# Substitutions in a nanobody against a Yersinia RidA family protein

The target is a RidA family protein from Yersinia.

Target sequence: MTELVLINSTSGQPPAGHYSHAVCAGGMVYLSGQLPVTAQGVALSQQPFDFQVRQVFANIEGILADCHCNLTSLVQVRVYLCDIALWPQFNVLYAEWLGPHKPARCVVPVPTLHHDLALEIEAVAMLPA

Starting nanobody, numbered sequentially along the chain: QVQLVESGGSLVQPGGSLRLSCAASGRTSFINTMGWFRQAPGKEREFVAAIDLIVGIANYADSAKGRFTLSRDNTKNTVYLQMNSLKPDDTAVYYCAASRLAARYLREEKYNYWGQGTQVTVSS

In silico complex, binder last:
Amino acid sequence: MTELVLINSTSGQPPAGHYSHAVCAGGMVYLSGQLPVTAQGVALSQQPFDFQVRQVFANIEGILADCHCNLTSLVQVRVYLCDIALWPQFNVLYAEWLGPHKPARCVVPVPTLHHDLALEIEAVAMLPA
Amino acid sequence: QVQLVESGGSLVQPGGSLRLSCAASGRTSFINTMGWFRQAPGKEREFVAAIDLIVGIANYADSAKGRFTLSRDNTKNTVYLQMNSLKPDDTAVYYCAASRLAARYLREEKYNYWGQGTQVTVSS
């Protein structure tokens, strides 16, 4: 039926493991979890939470653009926070980021993320018609 | 919804200096890269310099290294290009550009917003 298309951005680091940055299938785009890691592979674990959030948002937008999508293409957003106490600050930045667009969302506290980073976000988007 | 306004372009003698500025206004909260391109008459527009606004690291074209310095103000809404030791080959329209992506180097097509340009002329 529908062919899987594996997408890896060429403007940053290749995937650090056995995954693609995104997979397109059935008119949808499935983004792998994005950590606050720069295009040069630098983990922002020593940066304030808001800088880490902005980096993750930028990484998601980069992958969306490579898939010919934008923020209004987002269908579902899953947020993993290392500390649920960060939820209020995250929510302010998230709302500002998406504006009027309100995809499905969950926010889940987790014990530890890779490199002691503060958050990870995975997402699903819809390809434009 | 994001506007970029360049200023500082002028006529200058070879060996002189200029400082260009680019002010961003509008919905700038998630502008994460700002930079400069230039286009000389009859030539393709080329990259000059860009700064990743999250980490504060700049990158320069080979033609700009050692002579040009890109910096930003504390609000991250304005970037400056200090151009020293100017040569006739630096004559061009200089364009400010911005992206929501965070990188010190992006291909030209990854920039979402562009200014109108400012003319720099280096001649005797």
């Amino acid at each position: 039926m529908t062919e899987l298309v594996l997408i890896n951005s060429t403007s940053g680091q290749p995937p650090a493991g056995h995954y693609s940055h995104a997979v397109c299938a059935g008119g949808m785009v499935y983004l792998s979890g994005q950590l606050p890691v720069t295009a040069q592979g630098v983990a922002l674990s020593q940066q304030p939470f808001d800088f880490q959030v902005r980096q993750v948002f930028a990484n998601i937008e980069g992958i969306l653009a490579d898939c010919h999508c934008n923020l209004t293409s987002l269908v579902q957003v899953r947020v993993y926070l290392c500390d649920i106490a960060l939820w209020p600050q995250f929510n302010v930045l998230y709302a500002e980021w998406l504006g009027p667009h309100k995809p499905a969302r969950c926010v889940v506290p987790v014990p530890t993320l890779h490199h002691d980073l503060a958050l990870e976000i995975e997402a699903v988007a819809m390809l434009p018609a | 919804q994001v506007q970029l306004v360049e200023s500082g372009g002028s006529l200058v003698q070879p060996g002189g200096s200029l400082r260009l500025s680019c002010a961003a206004s509008g919905r700038t909260s998630f502008i994460n890269t700002m930079g400069w391109f230039r286009q000389a008459p009859g030539k393709e527009r080329e990259f000059v310099a860009a700064i990743d606004l999250i980490v504060g690291i700049a990158n320069y074209a080979d033609s700009a290294k050692g002579r040009f310095t890109l910096s930003r103000d504390n609000t991250k809404n304005t970037v400056y290009l200090q151009m020293n030791s100017l040569k006739p080959d630096d004559t061009a329209v200089y364009y400010c550009a911005a992206s929501r992506l965070a990188a010190r180097y992006l291909r030209e097509e990854k920039y979402n917003y562009w200014g109108q340009g400012t003319q720099v002329t280096v001649s005797s």

All structures and outcomes described here are computed predictions, plausible but not verified by measurement.

## 1. F30W+N32D+R104I

In the starting binder, F30 in CDR1 packs against target R54, F57, E96 and W97. Binder N32 grazes target R54 and A58, and R104 in CDR3 grazes target Q40. Predicted affinity decreases. The variant cannot be placed reliably on the target, and no single substitution can be blamed.

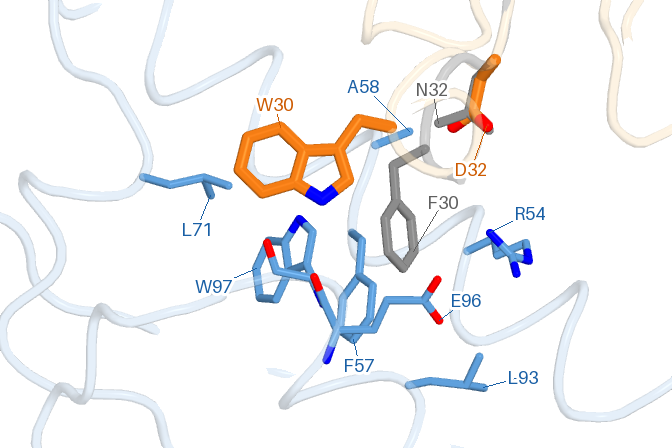
F30W+N32D overlaid on the earlier pose near target R54, F57, A58 and W97, with old side chains gray, new ones orange and target residues blue. Dashes in these pictures mark polar contacts in a single prediction; some don't hold up in repeat predictions, and the text doesn't count them.

## 2. F30Y

This variant adds a hydroxyl to binder F30, the ring resting on target R54, F57, E96 and W97. The predicted effect is negative, so the starting design remains the current lead. No dependable binding geometry emerges; the partly hydrophobic site may accommodate an enlarged ring poorly.

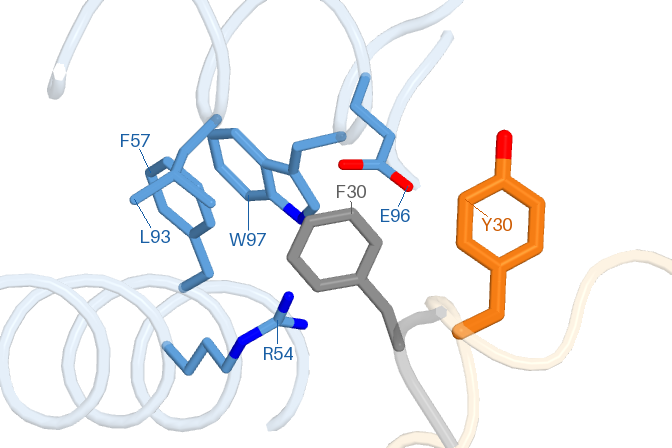
F30Y overlaid on the earlier pose, among target R54, F57, L93, E96 and W97.

## 3. S29R+A103G+K110R

Binder S29 in CDR1 hydrogen-bonds to target E96 and, through its backbone, to R54. In CDR3, A103 has no stable contact, while K110 forms a salt bridge with target D66. The result is a large predicted gain, and the variant becomes the current lead.

R29 forms a salt bridge with target E96 and packs against L93, while R110 keeps the bridge to target D66. G103 makes no lasting contact but may give the loop more freedom. Their individual contributions are unresolved.

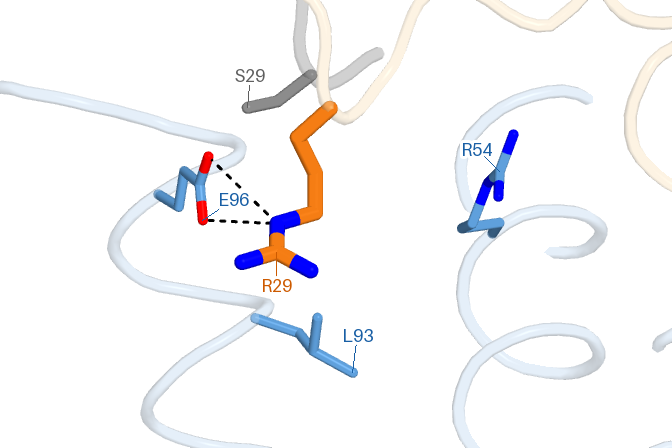
S29R beside target R54, L93 and E96.

## 4. R29T

Threonine replaces binder R29, which touches target L93 and pairs with E96. Predicted affinity increases, and T29 is carried forward. It packs against and hydrogen-bonds to target E96, so the salt bridge appears dispensable. A short, neutral side chain may engage the glutamate without bringing positive charge near target R54.

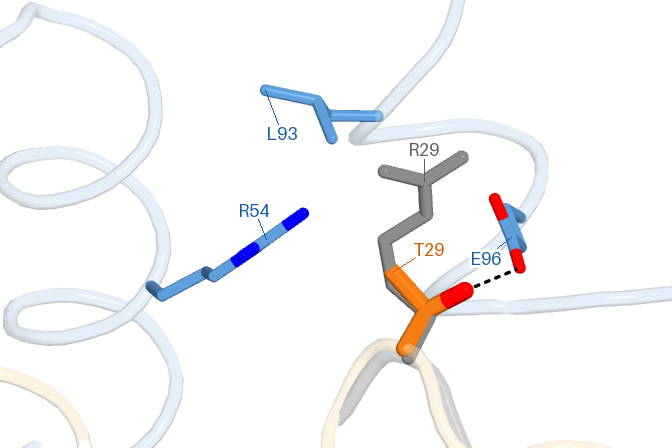
R29T beside target R54, L93 and E96.

## 5. T29K+F30K

Lysines replace binder T29, hydrogen-bonded to target E96, and F30, which now contacts target R54, F57, L93, E96 and W97. The pair is computed to be strongly unfavorable. No reliable complex is obtained. Exchanging an aromatic ring for a charge beside hydrophobic residues is a plausible cause, although T29K may contribute.

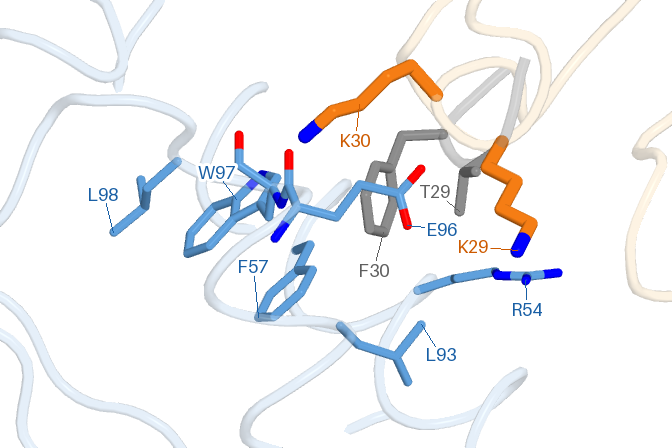
T29K+F30K overlaid on the earlier pose near target R54, F57, E96 and W97.

## 6. F30Y+I54S+Y105Q

Binder F30 sits against the target patch around F57 and W97. I54 in CDR2 contacts target F51, R54 and Q55, and Y105 in CDR3 lies against target Q40. A large predicted loss follows. The binding geometry is uncertain, but making all three side chains more polar probably sacrifices nonpolar packing.

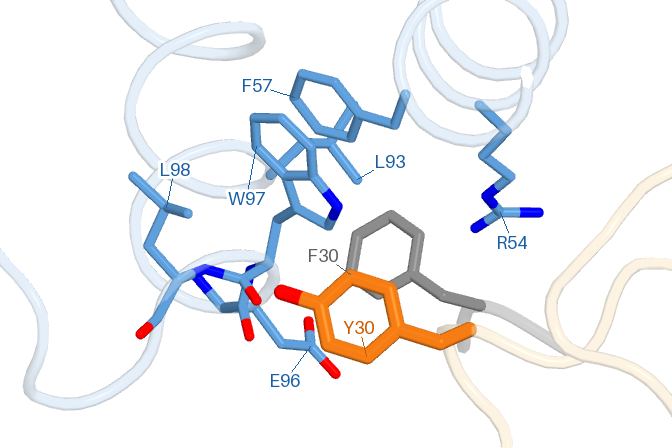
F30Y overlaid on the earlier pose near target F57, L93, W97 and L98.

## 7. R27P+R104G

Binder R27 in CDR1 and R104 in CDR3 only brush target E96 and Q40, respectively. Replacing them is predicted to improve binding, and both substitutions enter the current lead.

P27 has no stable contact, but G104 forms a main-chain hydrogen bond with the backbone of target S11. Binder A102 gains a similar bond with target A58, against which both it and binder N32 now pack. Glycine may let CDR3 settle closer, though its effect is not separated from that of proline.

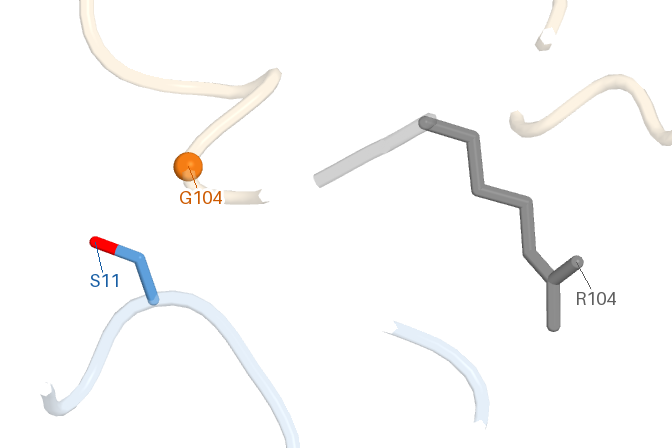
R104G near target S11, with the previous binder overlaid on the new pose.

## 8. G103V

A branched side chain is added at binder G103, which lightly touches target S11 and A39. Predicted affinity decreases sharply. V103 touches the same residues just as lightly, but neighboring A102 loses its backbone bond to target A58 and its packing against A58 and N59. Valine probably disfavors the loop shape that supports these contacts.

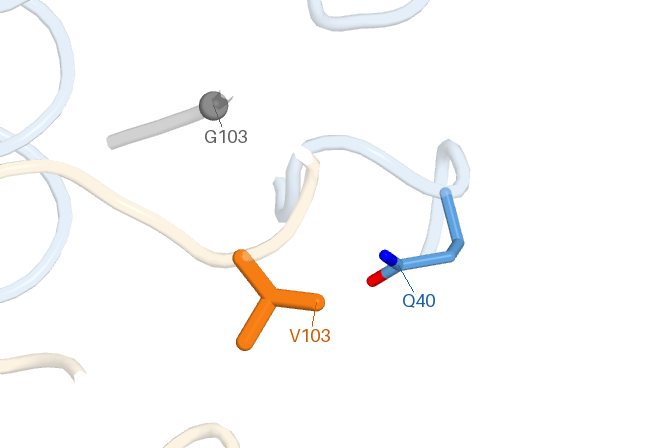
G103V near target Q40, with the previous binder overlaid on the new pose.

## 9. D52Q+L101R+A102T

Binder D52 in CDR2 skims target T38, Q40 and Q55. In CDR3, L101 rests on target E61 and G62, and A102 lies against target A58 and N59, bonding to the A58 backbone. The predicted effect is strongly negative. New contacts cannot be assigned with confidence; larger residues at 101 and 102 may crowd the target helix.

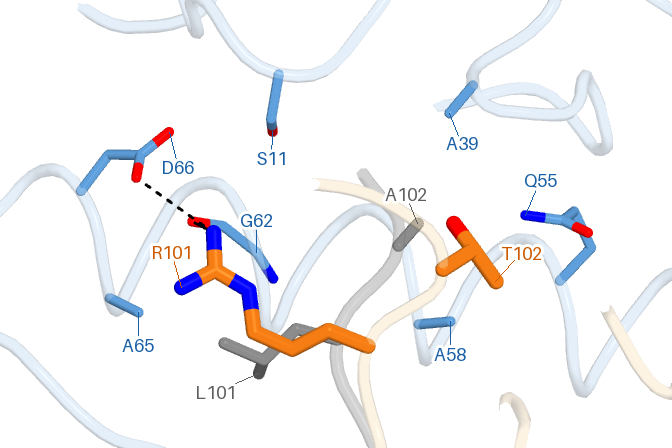
L101R+A102T with target A58, G62, A65 and D66.

## 10. F30W

Tryptophan replaces binder F30 against target R54, F57, L93, E96 and W97. This substitution is predicted to impair binding severely. W30 touches the same residues, so the contacts do not explain the loss. The larger indole may fit the site less well.

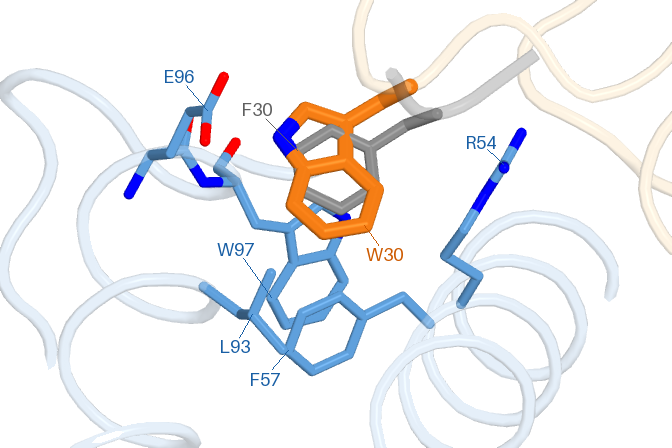
F30W among target R54, F57, L93, E96 and W97.

## 11. G104S

Serine replaces binder G104, whose backbone bonds to that of target S11. The predicted loss is large. S104 has no stable contact, and the disruption spreads: binder N32 leaves target A58, binder L101 leaves target G62, and binder A102 loses its backbone bond. The loop may need a conformation that glycine adopts most easily.

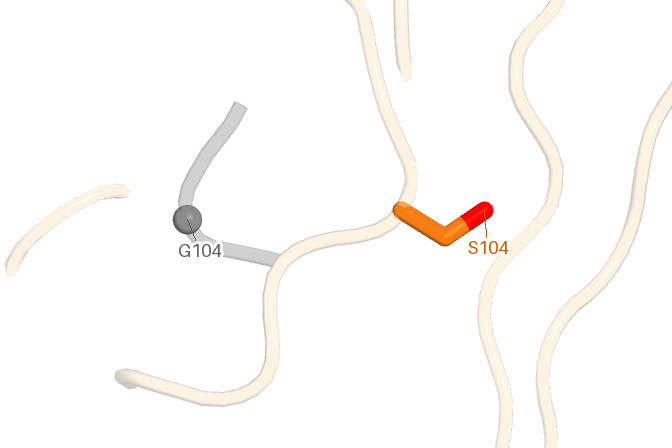
G104S, with the previous binder overlaid on the new pose and no target residue close enough to draw.

## 12. T29R+L106D+N112Q

Binder T29 hydrogen-bonds to target E96, whereas L106 and N112 in CDR3 have no persistent target contact. The combination is computed to be favorable and becomes the current lead.

R29 restores the salt bridge to target E96 and packs against target R54 despite their like charges. Binder I57 gains contact with target Q40, while binder I54 loses contact with target R54. Because threonine outperforms arginine in variant 4, the gain may arise indirectly from D106 or Q112, although neither steadily touches the target.

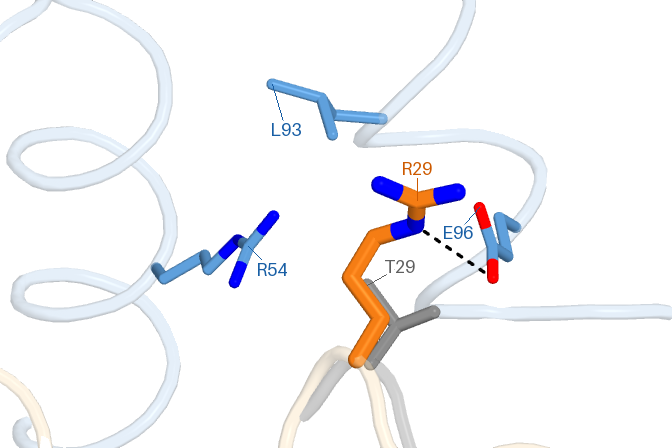
T29R beside target R54, L93 and E96.

## 13. I54V+R100F

Binder I54 now packs against target L44, F51 and Q55, and R100 in CDR3 forms a salt bridge with target E61. Predicted affinity decreases greatly, and the variant has no reliable placement. Phenylalanine cannot maintain the charge pair and valine offers less packing surface, so either could be responsible.

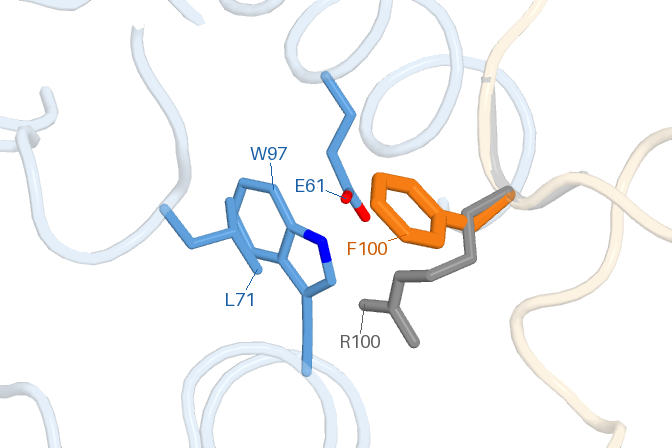
R100F overlaid on the earlier pose near target E61, L71 and W97.

## 14. D52R+I57V+L101F

Binder D52 makes marginal contact with target T38, Q40 and Q55. I57 in CDR2 rests on target Q40, and binder L101 on target E61 and G62. The variant is computed to be highly unfavorable. Its contacts are uncertain, but added bulk at 52 or 101, or the charge reversal at 52, may obstruct a close approach.

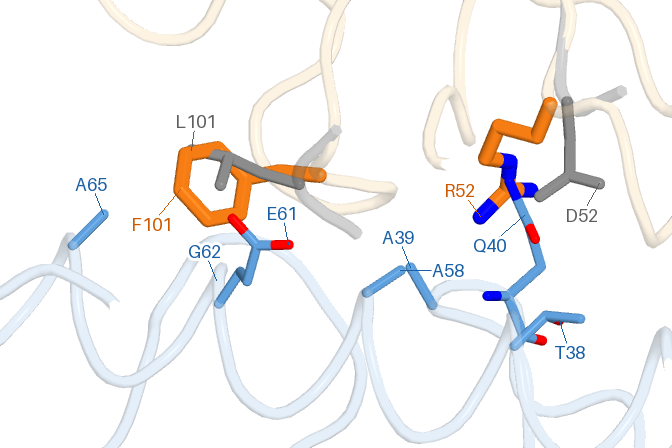
D52R+L101F overlaid on the earlier pose near target T38, Q40, E61 and G62.

## 15. F30Y

Tyrosine replaces binder F30 in the current lead, where the ring contacts target R54, F57, E96 and W97. The result is a predicted loss.

Y30 keeps that packing and adds hydrogen bonds to target E96 and the L93 backbone, while the charge of binder R29 no longer lies close to target R54. These apparently helpful changes do not account for the outcome. Accommodating the hydroxyl and stripping it of water may cost more than the bonds return.

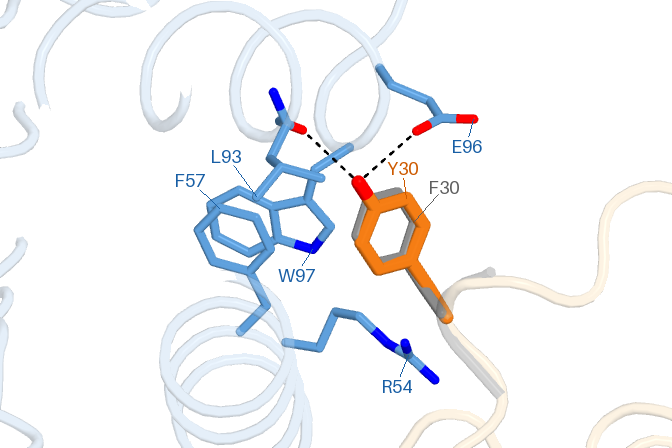
F30Y among target R54, F57, L93, E96 and W97.

## 16. I54L+I57V+L101T

Binder I54 contacts target L44, F51 and Q55, binder I57 contacts target Q40, and binder L101 contacts target E61 and G62. Together the substitutions are predicted to impair binding.

L54 trades target L44 for R54, V57 loses target Q40, and T101 keeps its partners. Target S11 gains hydrogen bonds from binder G104 and R110 but loses one from R107, and R110 also reaches target G62. Poorer hydrophobic packing may outweigh these additions.

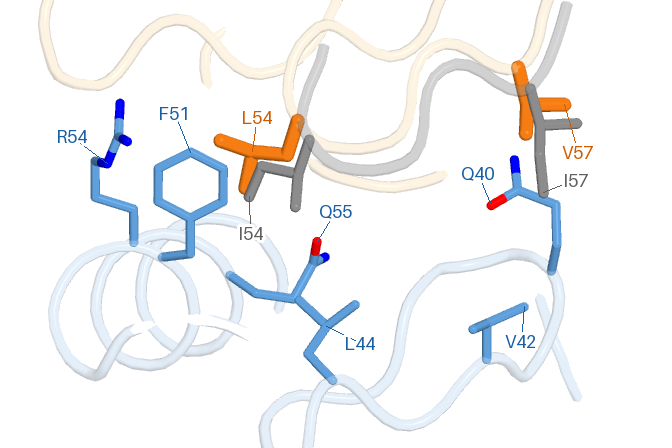
I54L+I57V with target Q40, V42, L44, F51, R54 and Q55.

## Final design and interface preferences

Variant 12 is the best design overall, with a large predicted gain over the start and a confidently modelled interface. It carries R27P+S29R+A103G+R104G+L106D+K110R+N112Q.

Final sequence: QVQLVESGGSLVQPGGSLRLSCAASGPTRFINTMGWFRQAPGKEREFVAAIDLIVGIANYADSAKGRFTLSRDNTKNTVYLQMNSLKPDDTAVYYCAASRLAGGYDREERYQYWGQGTQVTVSS

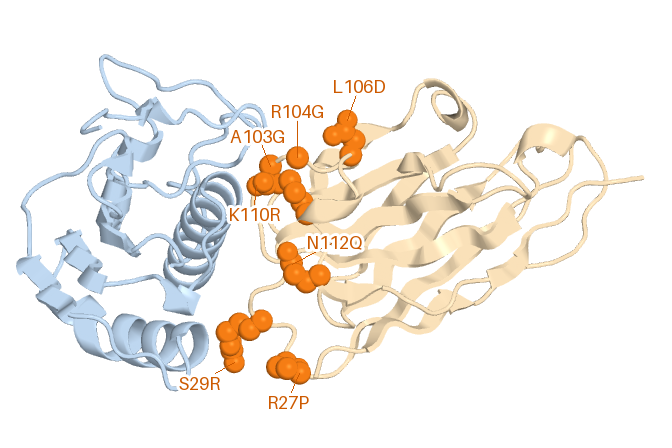
The final complex, with the target pale blue, the binder pale orange and side chains that differ from the start as orange spheres.

In CDR1, the predictions favor phenylalanine at binder position 30, against target F57 and W97. Position 29 is more permissive, with either threonine or arginine engaging target E96.

In CDR3, they favor a compact A102, G103 and G104 segment that allows backbone bonds to target A58 and S11. They also support keeping binder I54, I57 and L101 for aliphatic packing, and binder R100 and R110 opposite target E61 and D66, although these positions and A102 change only in combinations.

The substitutions most clearly predicted to be worth avoiding are tyrosine or tryptophan at binder position 30 and added side chains at 103 or 104.